# Fitting an antibody to the inhibitor I9 domain of Pen ch 18

How do you bury a greasy loop while also accommodating its polar backbone and the charged side chains on either side? That was the problem posed by this site on the inhibitor I9 domain of Pen ch 18.0101, a subtilisin-like serine protease from Penicillium rubens. All structures and effects on binding here were computed predictions, not measurements.

Target: SYIVVFKKHVDPSSASAHQSWLQEVHTAHTGRMELKKRSLFGFDFEAFMGLKHTFHIAGSLLGYAGHFHEDVIEQIRRHPDVDYIEKDSEVRTM

Starting antibody Fv: VH: QVQLVQSGAEVKKPGASVKVSCKASGYNFTDGPMNWVRQATGQGLEWMGWINPKSGRTGYAQKFQGRVTMTRNTSISTAYMELSSLRSEDTAVYYCARVLEDDYGNKNVYWGQGTTVTVSS VL: QSVLTQPPSVSAAPGQKVTISCSGSSSNIGDLLVSWYQQLPGTAPKLLIYDDNKRASGIPDRFSGSKSGTSATLGITGLQTGDEADYYCGTYDYSGTIRYVFGGGTKLTVL

The predicted pose of the binder on its target:
Amino acid sequence: SYIVVFKKHVDPSSASAHQSWLQEVHTAHTGRMELKKRSLFGFDFEAFMGLKHTFHIAGSLLGYAGHFHEDVIEQIRRHPDVDYIEKDSEVRTM
Amino acid sequence: QVQLVQSGAEVKKPGASVKVSCKASGYNFTDGPMNWVRQATGQGLEWMGWINPKSGRTGYAQKFQGRVTMTRNTSISTAYMELSSLRSEDTAVYYCARVLEDDYGNKNVYWGQGTTVTVSS
Amino acid sequence: QSVLTQPPSVSAAPGQKVTISCSGSSSNIGDLLVSWYQQLPGTAPKLLIYDDNKRASGIPDRFSGSKSGTSATLGITGLQTGDEADYYCGTYDYSGTIRYVFGGGTKLTVL
Repeated sequence: SYIVVFKKHVDPSSASAHQSWLQEVHTAHTGRMELKKRSLFGFDFEAFMGLKHTFHIAGSLLGYAGHFHEDVIEQIRRHPDVDYIEKDSEVRTM
Repeated sequence: QVQLVQSGAEVKKPGASVKVSCKASGYNFTDGPMNWVRQATGQGLEWMGWINPKSGRTGYAQKFQGRVTMTRNTSISTAYMELSSLRSEDTAVYYCARVLEDDYGNKNVYWGQGTTVTVSS
Repeated sequence: QSVLTQPPSVSAAPGQKVTISCSGSSSNIGDLLVSWYQQLPGTAPKLLIYDDNKRASGIPDRFSGSKSGTSATLGITGLQTGDEADYYCGTYDYSGTIRYVFGGGTKLTVL
């Protein structure tokens, strides 16, 4: 899992365009990776969503978190609106 | 026992629509997609698409995009496939099919008995 | 034409072995996992092999699957007259919009 943080000057229209771009990139790359794990029809790629949570203050998107393949993360890292990315570890049994 | 029971045979004229039902029993209906596959007489299998019963999301083969609508009613564990603007080449047996996985990761595919749709003038 | 190419028919005597080939490309068999289906006359298809070489529950071990490059192979040993059926390979294809594709089918005759 990863946390992606926008630069402070990113406006709502740029954030919206980023989310559309992200969905397109994630679907293309993650879809192929998930296809390599299975031979049977009926895989719902949207149930394996990349974007999981968004962070807002005053209606402005500050960043997001999700499950992304390494190739997708490298494309996100290069996006001009992205400030930084942190790797987020899942909590296991407590 | 997993069972998929489909509606009966249909005879339609070109330009009409057909809606085939598939009632599931013996497993949790919402635990994964229901698929539709057709087979024209003496021909091979053709995947049409899937519906996720939990969310209602669908994924259609490009060939059928715009003519097929897949829906479901979770309260009666039934999936539906509707094909519109029928042509003679849509004459086929239509199957619903379900992938299930057991607790050990073993997979199988369960099929309905098939529904014959005949499109003729 | 079919994205996955199979011979239209094969035949052999009871007790013998046959193989059925399924030829694809780098956007399907070459990169993705293959399944095999049996369709007995007048019935719905049945899963035989999934994920290249795993047998579905209830399938005897005389059915086997393998893959090399862009081709997959279904092997059947100890042929029985009840094995007369049409056999289909299947896999995902991502050369365009992601889709599931079946081979054109192979009729097995047991002489």

Numbering is sequential along each chain. Antibody residues are marked heavy or light, and unmarked residues belong to the target. Each mutant was compared with its parent, the best design at that point.

In the starting model, L40 and F41 lay between the heavy and light domains. On either side, K36 paired with light D31, and D44 with heavy R57.

## The central loop and its charged flanks

The first mutant, light D31→G, removed the side chain that formed the salt bridge with K36. Predicted binding was about the same, and the parent stayed. Glycine only grazed K36, suggesting that the bridge contributed little, as is common for exposed ion pairs.

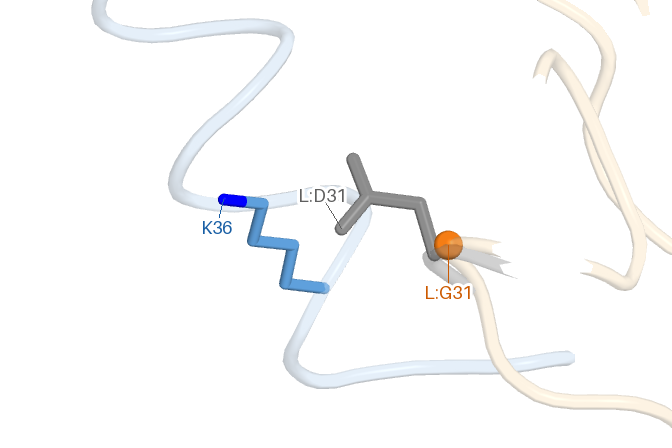
Light D31→G beside K36, with the old side chain gray, the new one orange and target residues blue. These views use one predicted model apiece and draw its polar contacts as dashes; the text goes by what most predictions agree on, which may be fewer bonds.

Light Y92→F took the hydroxyl off a residue that lay against L35, L40 and F41 and hydrogen-bonded to the loop backbone. The modelled interface neither improved nor deteriorated, so the replacement was dropped. The mutant's placement was too uncertain to explain why.

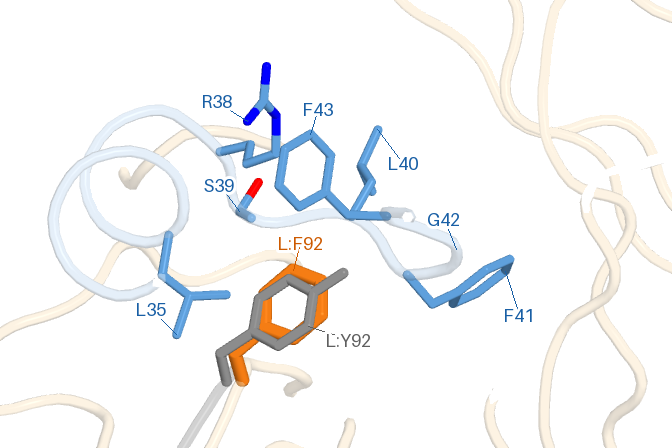
Light Y92→F with L35 and the loop from R38 to F43.

Heavy P33→D, heavy R57→N, heavy Y104→D and light Y100→F came together. The proline had touched G42, and the arginine had bridged to D44. Heavy Y104 had no steady partner, while light Y100 met L40, F41 and the S39 backbone. Predicted binding was weaker, and the set was discarded. Without a reliable structure, no single cause could be identified.

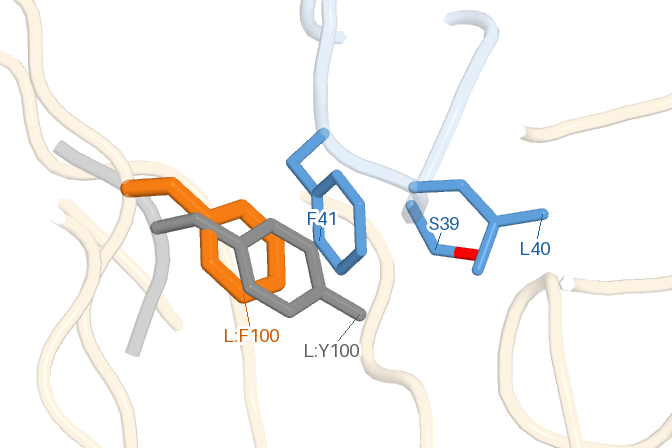
Light Y100→F near S39, L40 and F41.

The next mutant paired heavy R57→F with light Y92→W, replacing the arginine that met D44, E46 and A47 and the tyrosine that bonded to the backbone of L40, G42 and F43. The modelled interface improved slightly, making this the parent. Heavy F57 now rested against Q19, E46, M49 and L51, while light W92 covered L35, F41 and F43 and kept the L40 bond. New packing may have offset the lost salt bridge, though neither replacement was isolated.

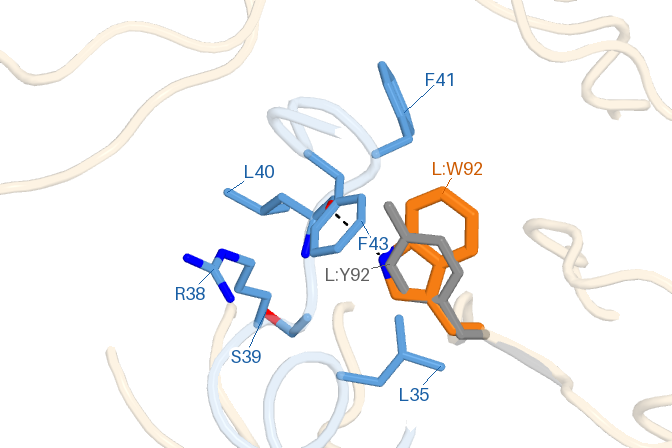
Light Y92→W with L35, L40, F41 and F43, the old binder overlaid on the new pose.

Light Y100→F was then tried alone, deleting the hydroxyl that bonded to the S39 backbone. Predicted binding hardly moved, and tyrosine was retained. The ring still contacted L40 and F41, so the hydrogen bond appeared dispensable.

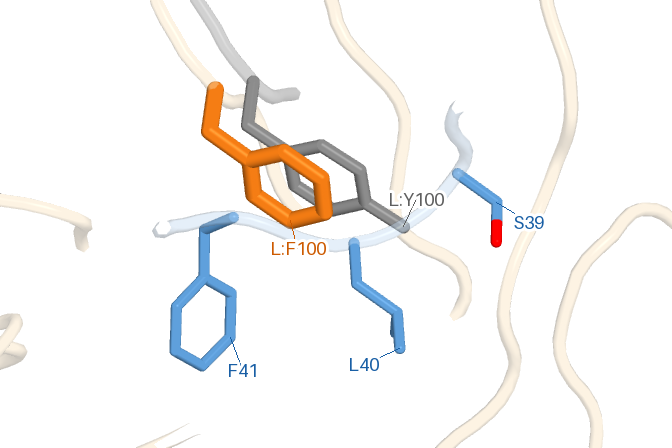
Light Y100→F beside S39, L40 and F41.

## Heavy CDR2, light CDR3 and the neighbouring helices

Heavy N52→S and light Y94→I changed an asparagine bonded to E46 and a tyrosine leaning on R32. The result was level with the parent, which stayed. Serine preserved the E46 bond, and isoleucine reached T27 as well as R32, so each seemed an adequate stand-in.

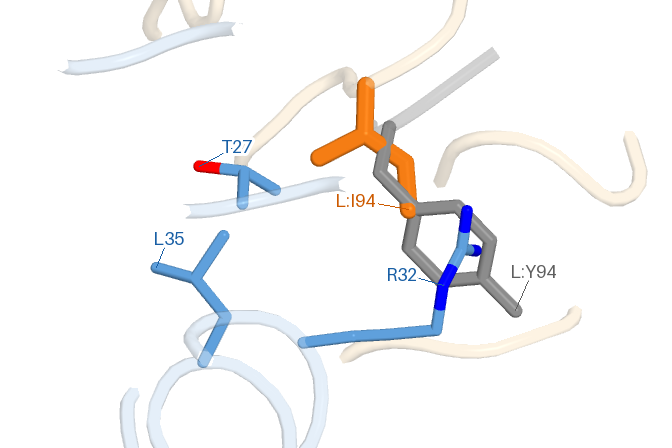
Light Y94→I with T27, R32 and L35.

The same pair was then combined with heavy P33→N and light I98→L. In the parent, that proline lay along G42, F43 and D44, and that isoleucine touched T27 and L35. Predicted binding was much stronger, and all four replacements were carried forward.

Light L98 reached F48, heavy S52 touched F45 while bonding to E46, and heavy W50 gained packing against F41. Heavy N33 itself only brushed F43 and F45. Since the pair alone had been neutral, the gain probably required one or both additions, perhaps by letting the loop settle differently.

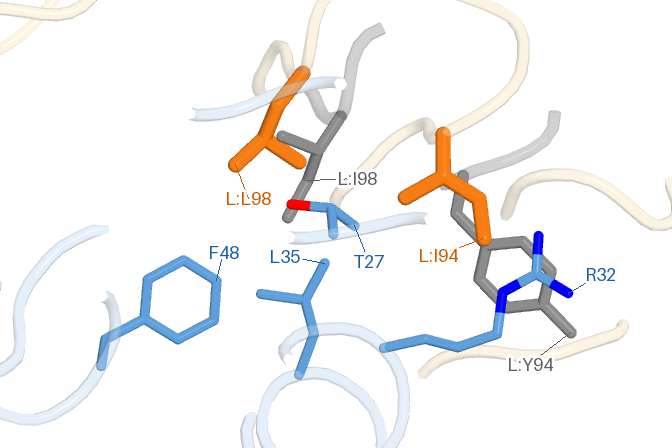
Light I98→L and light Y94→I with T27, R32, L35 and F48.

Heavy S52→N, heavy F57→R, light W92→Y and light I94→Y restored starting residues. In the parent, heavy F57 sat among Q19, L22, F45, L51, T54 and Y64, and heavy S52 met F45 and E46. Light W92 lay on L35 and the loop, and light I94 on T27 and R32. The modelled interface deteriorated sharply, and the parent was kept. The antibody shifted, with heavy R57 bridging to D44 and E46 and heavy N52 left without a steady partner. Those salt bridges apparently could not make up for the lost packing.

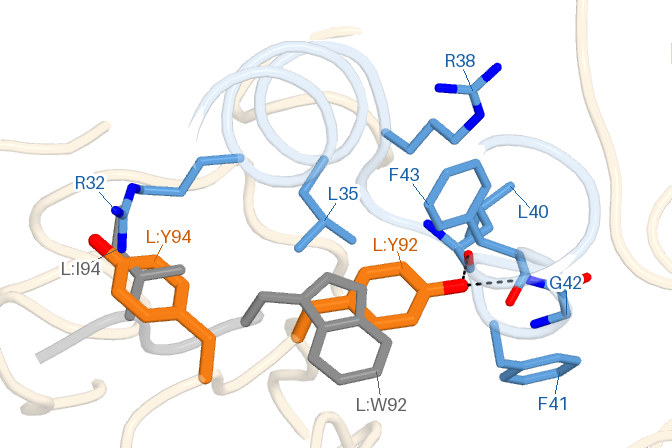
Light W92→Y and light I94→Y with R32, L35 and loop residues including F41.

Another mutant combined heavy S52→L, heavy F57→I, light D31→Q and light G96→R. The old residues had respectively bonded to E46, filled the patch around L22 and L51, paired with K36 and skimmed E24. Predicted binding was far weaker, and none was adopted. No dependable structure emerged, so losing the aromatic ring and crowding sites that had held small residues were only possible explanations.

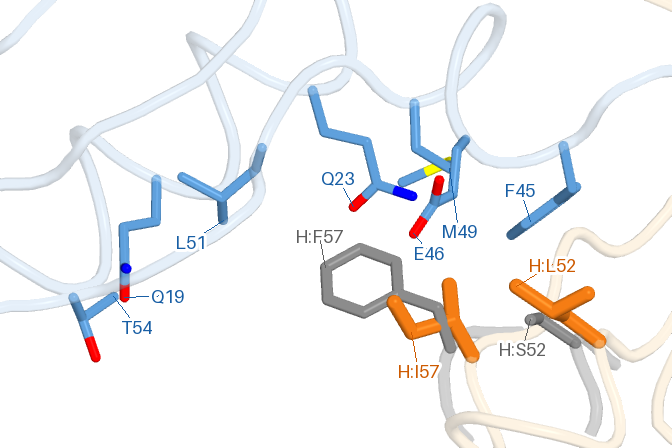
Heavy F57→I and heavy S52→L with Q19, F45, E46, L51 and T54.

## Heavy CDR1 and light CDR3 around F41

Light W92→F reduced the size of a ring that touched L35, F41 and F43 and bonded to the L40 backbone. The modelled interface improved greatly, and this mutant became the parent. Phenylalanine nestled against L35, L40 and F41, while heavy N33 gained hydrogen bonds to the backbone of F41 and F43.

The smaller ring may have let the loop seat against the heavy chain. Phenylalanine had been no better than tyrosine in the starting antibody, so its value probably depended on both the residue it replaced and its neighbours.

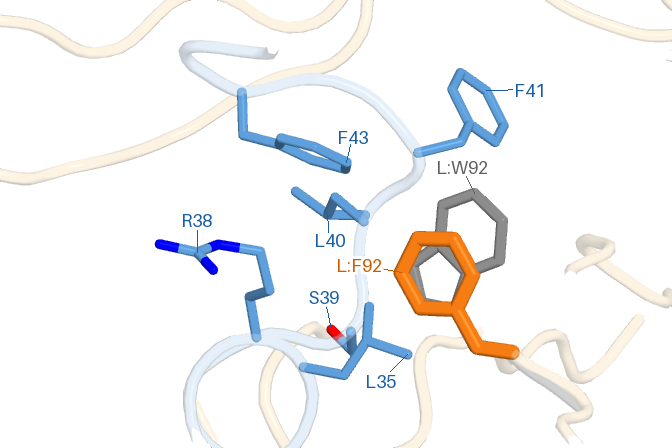
Light W92→F with L35, R38, S39, L40, F41 and F43.

Heavy G32→Y and heavy N33→T replaced a glycine that scarcely reached F43 and the asparagine holding the loop backbone. Predicted binding was essentially unchanged, and the parent remained. Tyrosine spread over G42, F43 and D44, and threonine kept bonds to the F41 and F43 backbone. Heavy W50 lost contact with F41 and F45, however, so gains and losses may have cancelled.

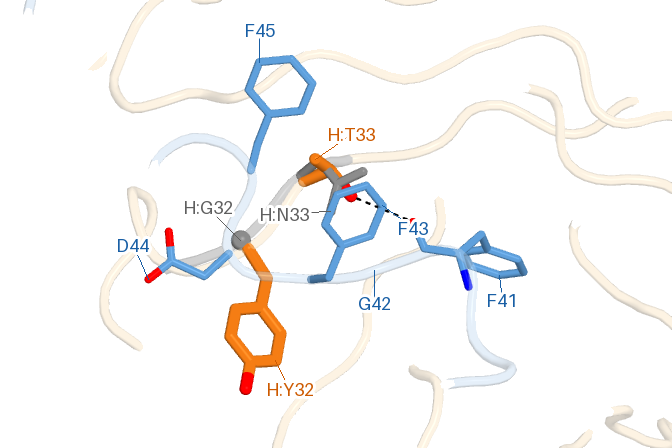
Heavy N33→T and heavy G32→Y along the loop from F41 to F45.

## Heavy CDR2 and the residues flanking the loop

Heavy F57→R was combined with light F92→Y, light T97→G and light L98→I. The heavy ring had occupied the L22 and L51 patch, and the light ring had met L35, L40 and F41. The threonine had touched S20 and bonded to E24, and the leucine had contacted Q23, L35 and F48. Predicted binding came out much weaker, leaving the parent in place. The antibody shifted, heavy R57 paired with D44, light G97 had no steady contact, and heavy N33 traded its F41 and F43 bonds for one to G42. The loss seemed to be spread across both chains.

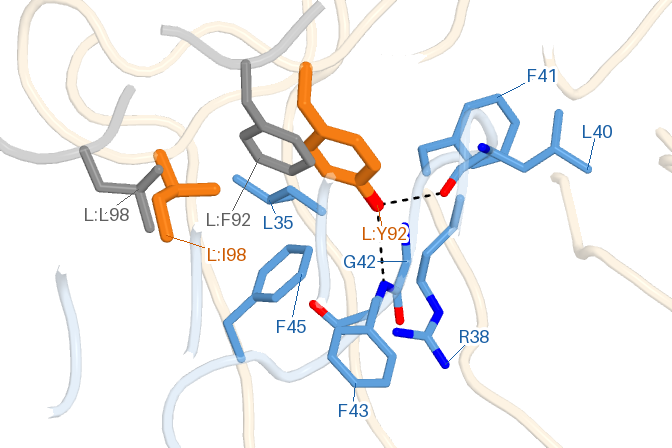
Light F92→Y and light L98→I with L35, L40, F41, F43 and F45.

Heavy F57→N with light Y100→F removed the ring beside L22, F45 and L51 and the hydroxyl bonded to S39. The modelled interface deteriorated badly, and the pair was rejected. Its geometry was uncertain, but the earlier neutrality of light Y100→F made the heavy replacement the likelier cause.

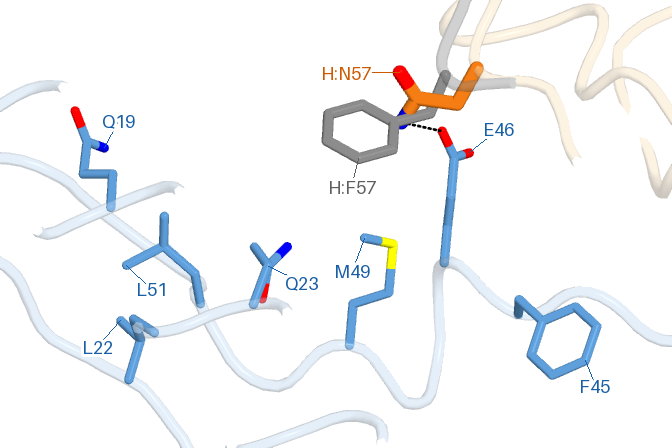
Heavy F57→N among Q19, L22, Q23, F45 and L51.

Heavy N33→P and heavy F57→R exchanged the partner of the F41 and F43 backbone along with that same ring. Far weaker binding was predicted, so the parent stood. The complex could not be placed reliably. Proline cannot donate hydrogen bonds and arginine is a poor match for a largely nonpolar patch, so either could have contributed.

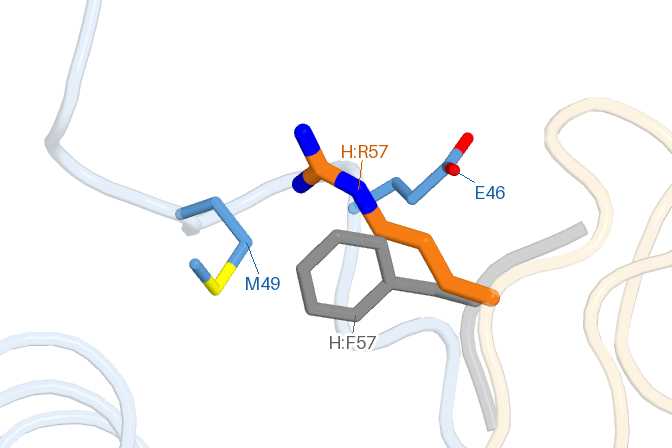
Heavy F57→R near E46 and M49, the old binder overlaid on the new pose.

## Along light CDR3

Light T97→S and light Y100→H altered the residue touching S20 and E24 and the one meeting S39 and F41. The modelled interface held steady, and neither was carried forward. Serine still bonded to E24 and histidine still lay against F41, which plausibly preserved what mattered.

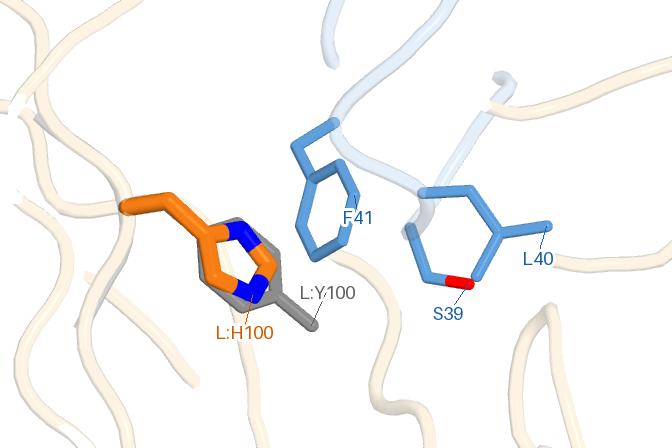
Light Y100→H with S39, L40 and F41.

Light F92→M put a flexible side chain in place of the ring contacting L35, L40 and F41. Predicted binding was much weaker, and phenylalanine stayed. There was no trustworthy structure to inspect, but the result suggested that this position needed a rigid, flat shape as well as hydrophobicity.

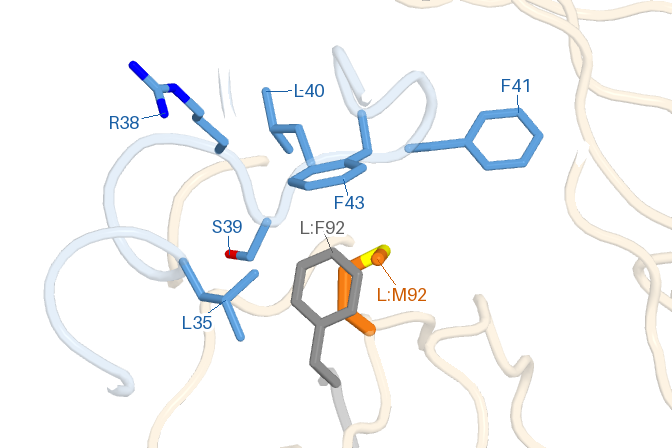
Light F92→M with L35, L40, F41 and F43.

## The whole interface

The best design was the mutant that introduced light W92→F, with far stronger predicted binding than the start and a confidently modelled interface. Relative to the starting antibody, it carried heavy P33→N, heavy N52→S, heavy R57→F, light Y92→F, light Y94→I and light I98→L.

Final antibody Fv: VH: QVQLVQSGAEVKKPGASVKVSCKASGYNFTDGNMNWVRQATGQGLEWMGWISPKSGFTGYAQKFQGRVTMTRNTSISTAYMELSSLRSEDTAVYYCARVLEDDYGNKNVYWGQGTTVTVSS VL: QSVLTQPPSVSAAPGQKVTISCSGSSSNIGDLLVSWYQQLPGTAPKLLIYDDNKRASGIPDRFSGSKSGTSATLGITGLQTGDEADYYCGTFDISGTLRYVFGGGTKLTVL

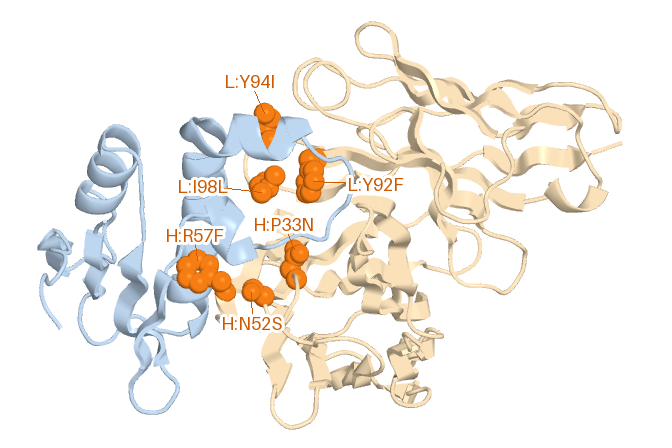
The final complex, with the target pale blue, the antibody pale orange and side chains that differ from the start as orange spheres.

The predictions favored enclosing L40 and F41 in a hydrophobic cleft between the chains, with phenylalanine at light 92. That position had the clearest evidence, since tryptophan and methionine each fared much worse in an otherwise identical antibody. They also favored phenylalanine at heavy 57 against L22, F45, L51 and Y64, and a small hydrogen-bonding residue, asparagine or threonine, at heavy 33. Serine at heavy 52 and aliphatic residues at light 94 and light 98 suited this arrangement, although all positions in it besides light 92 were tested only in combinations.

The K36 salt bridge and the light Y100 hydroxyl mattered little where tested alone. The combinations to avoid were those that traded the heavy 57 ring for arginine, asparagine or isoleucine, even when the trade offered a salt bridge to the target's acidic flank.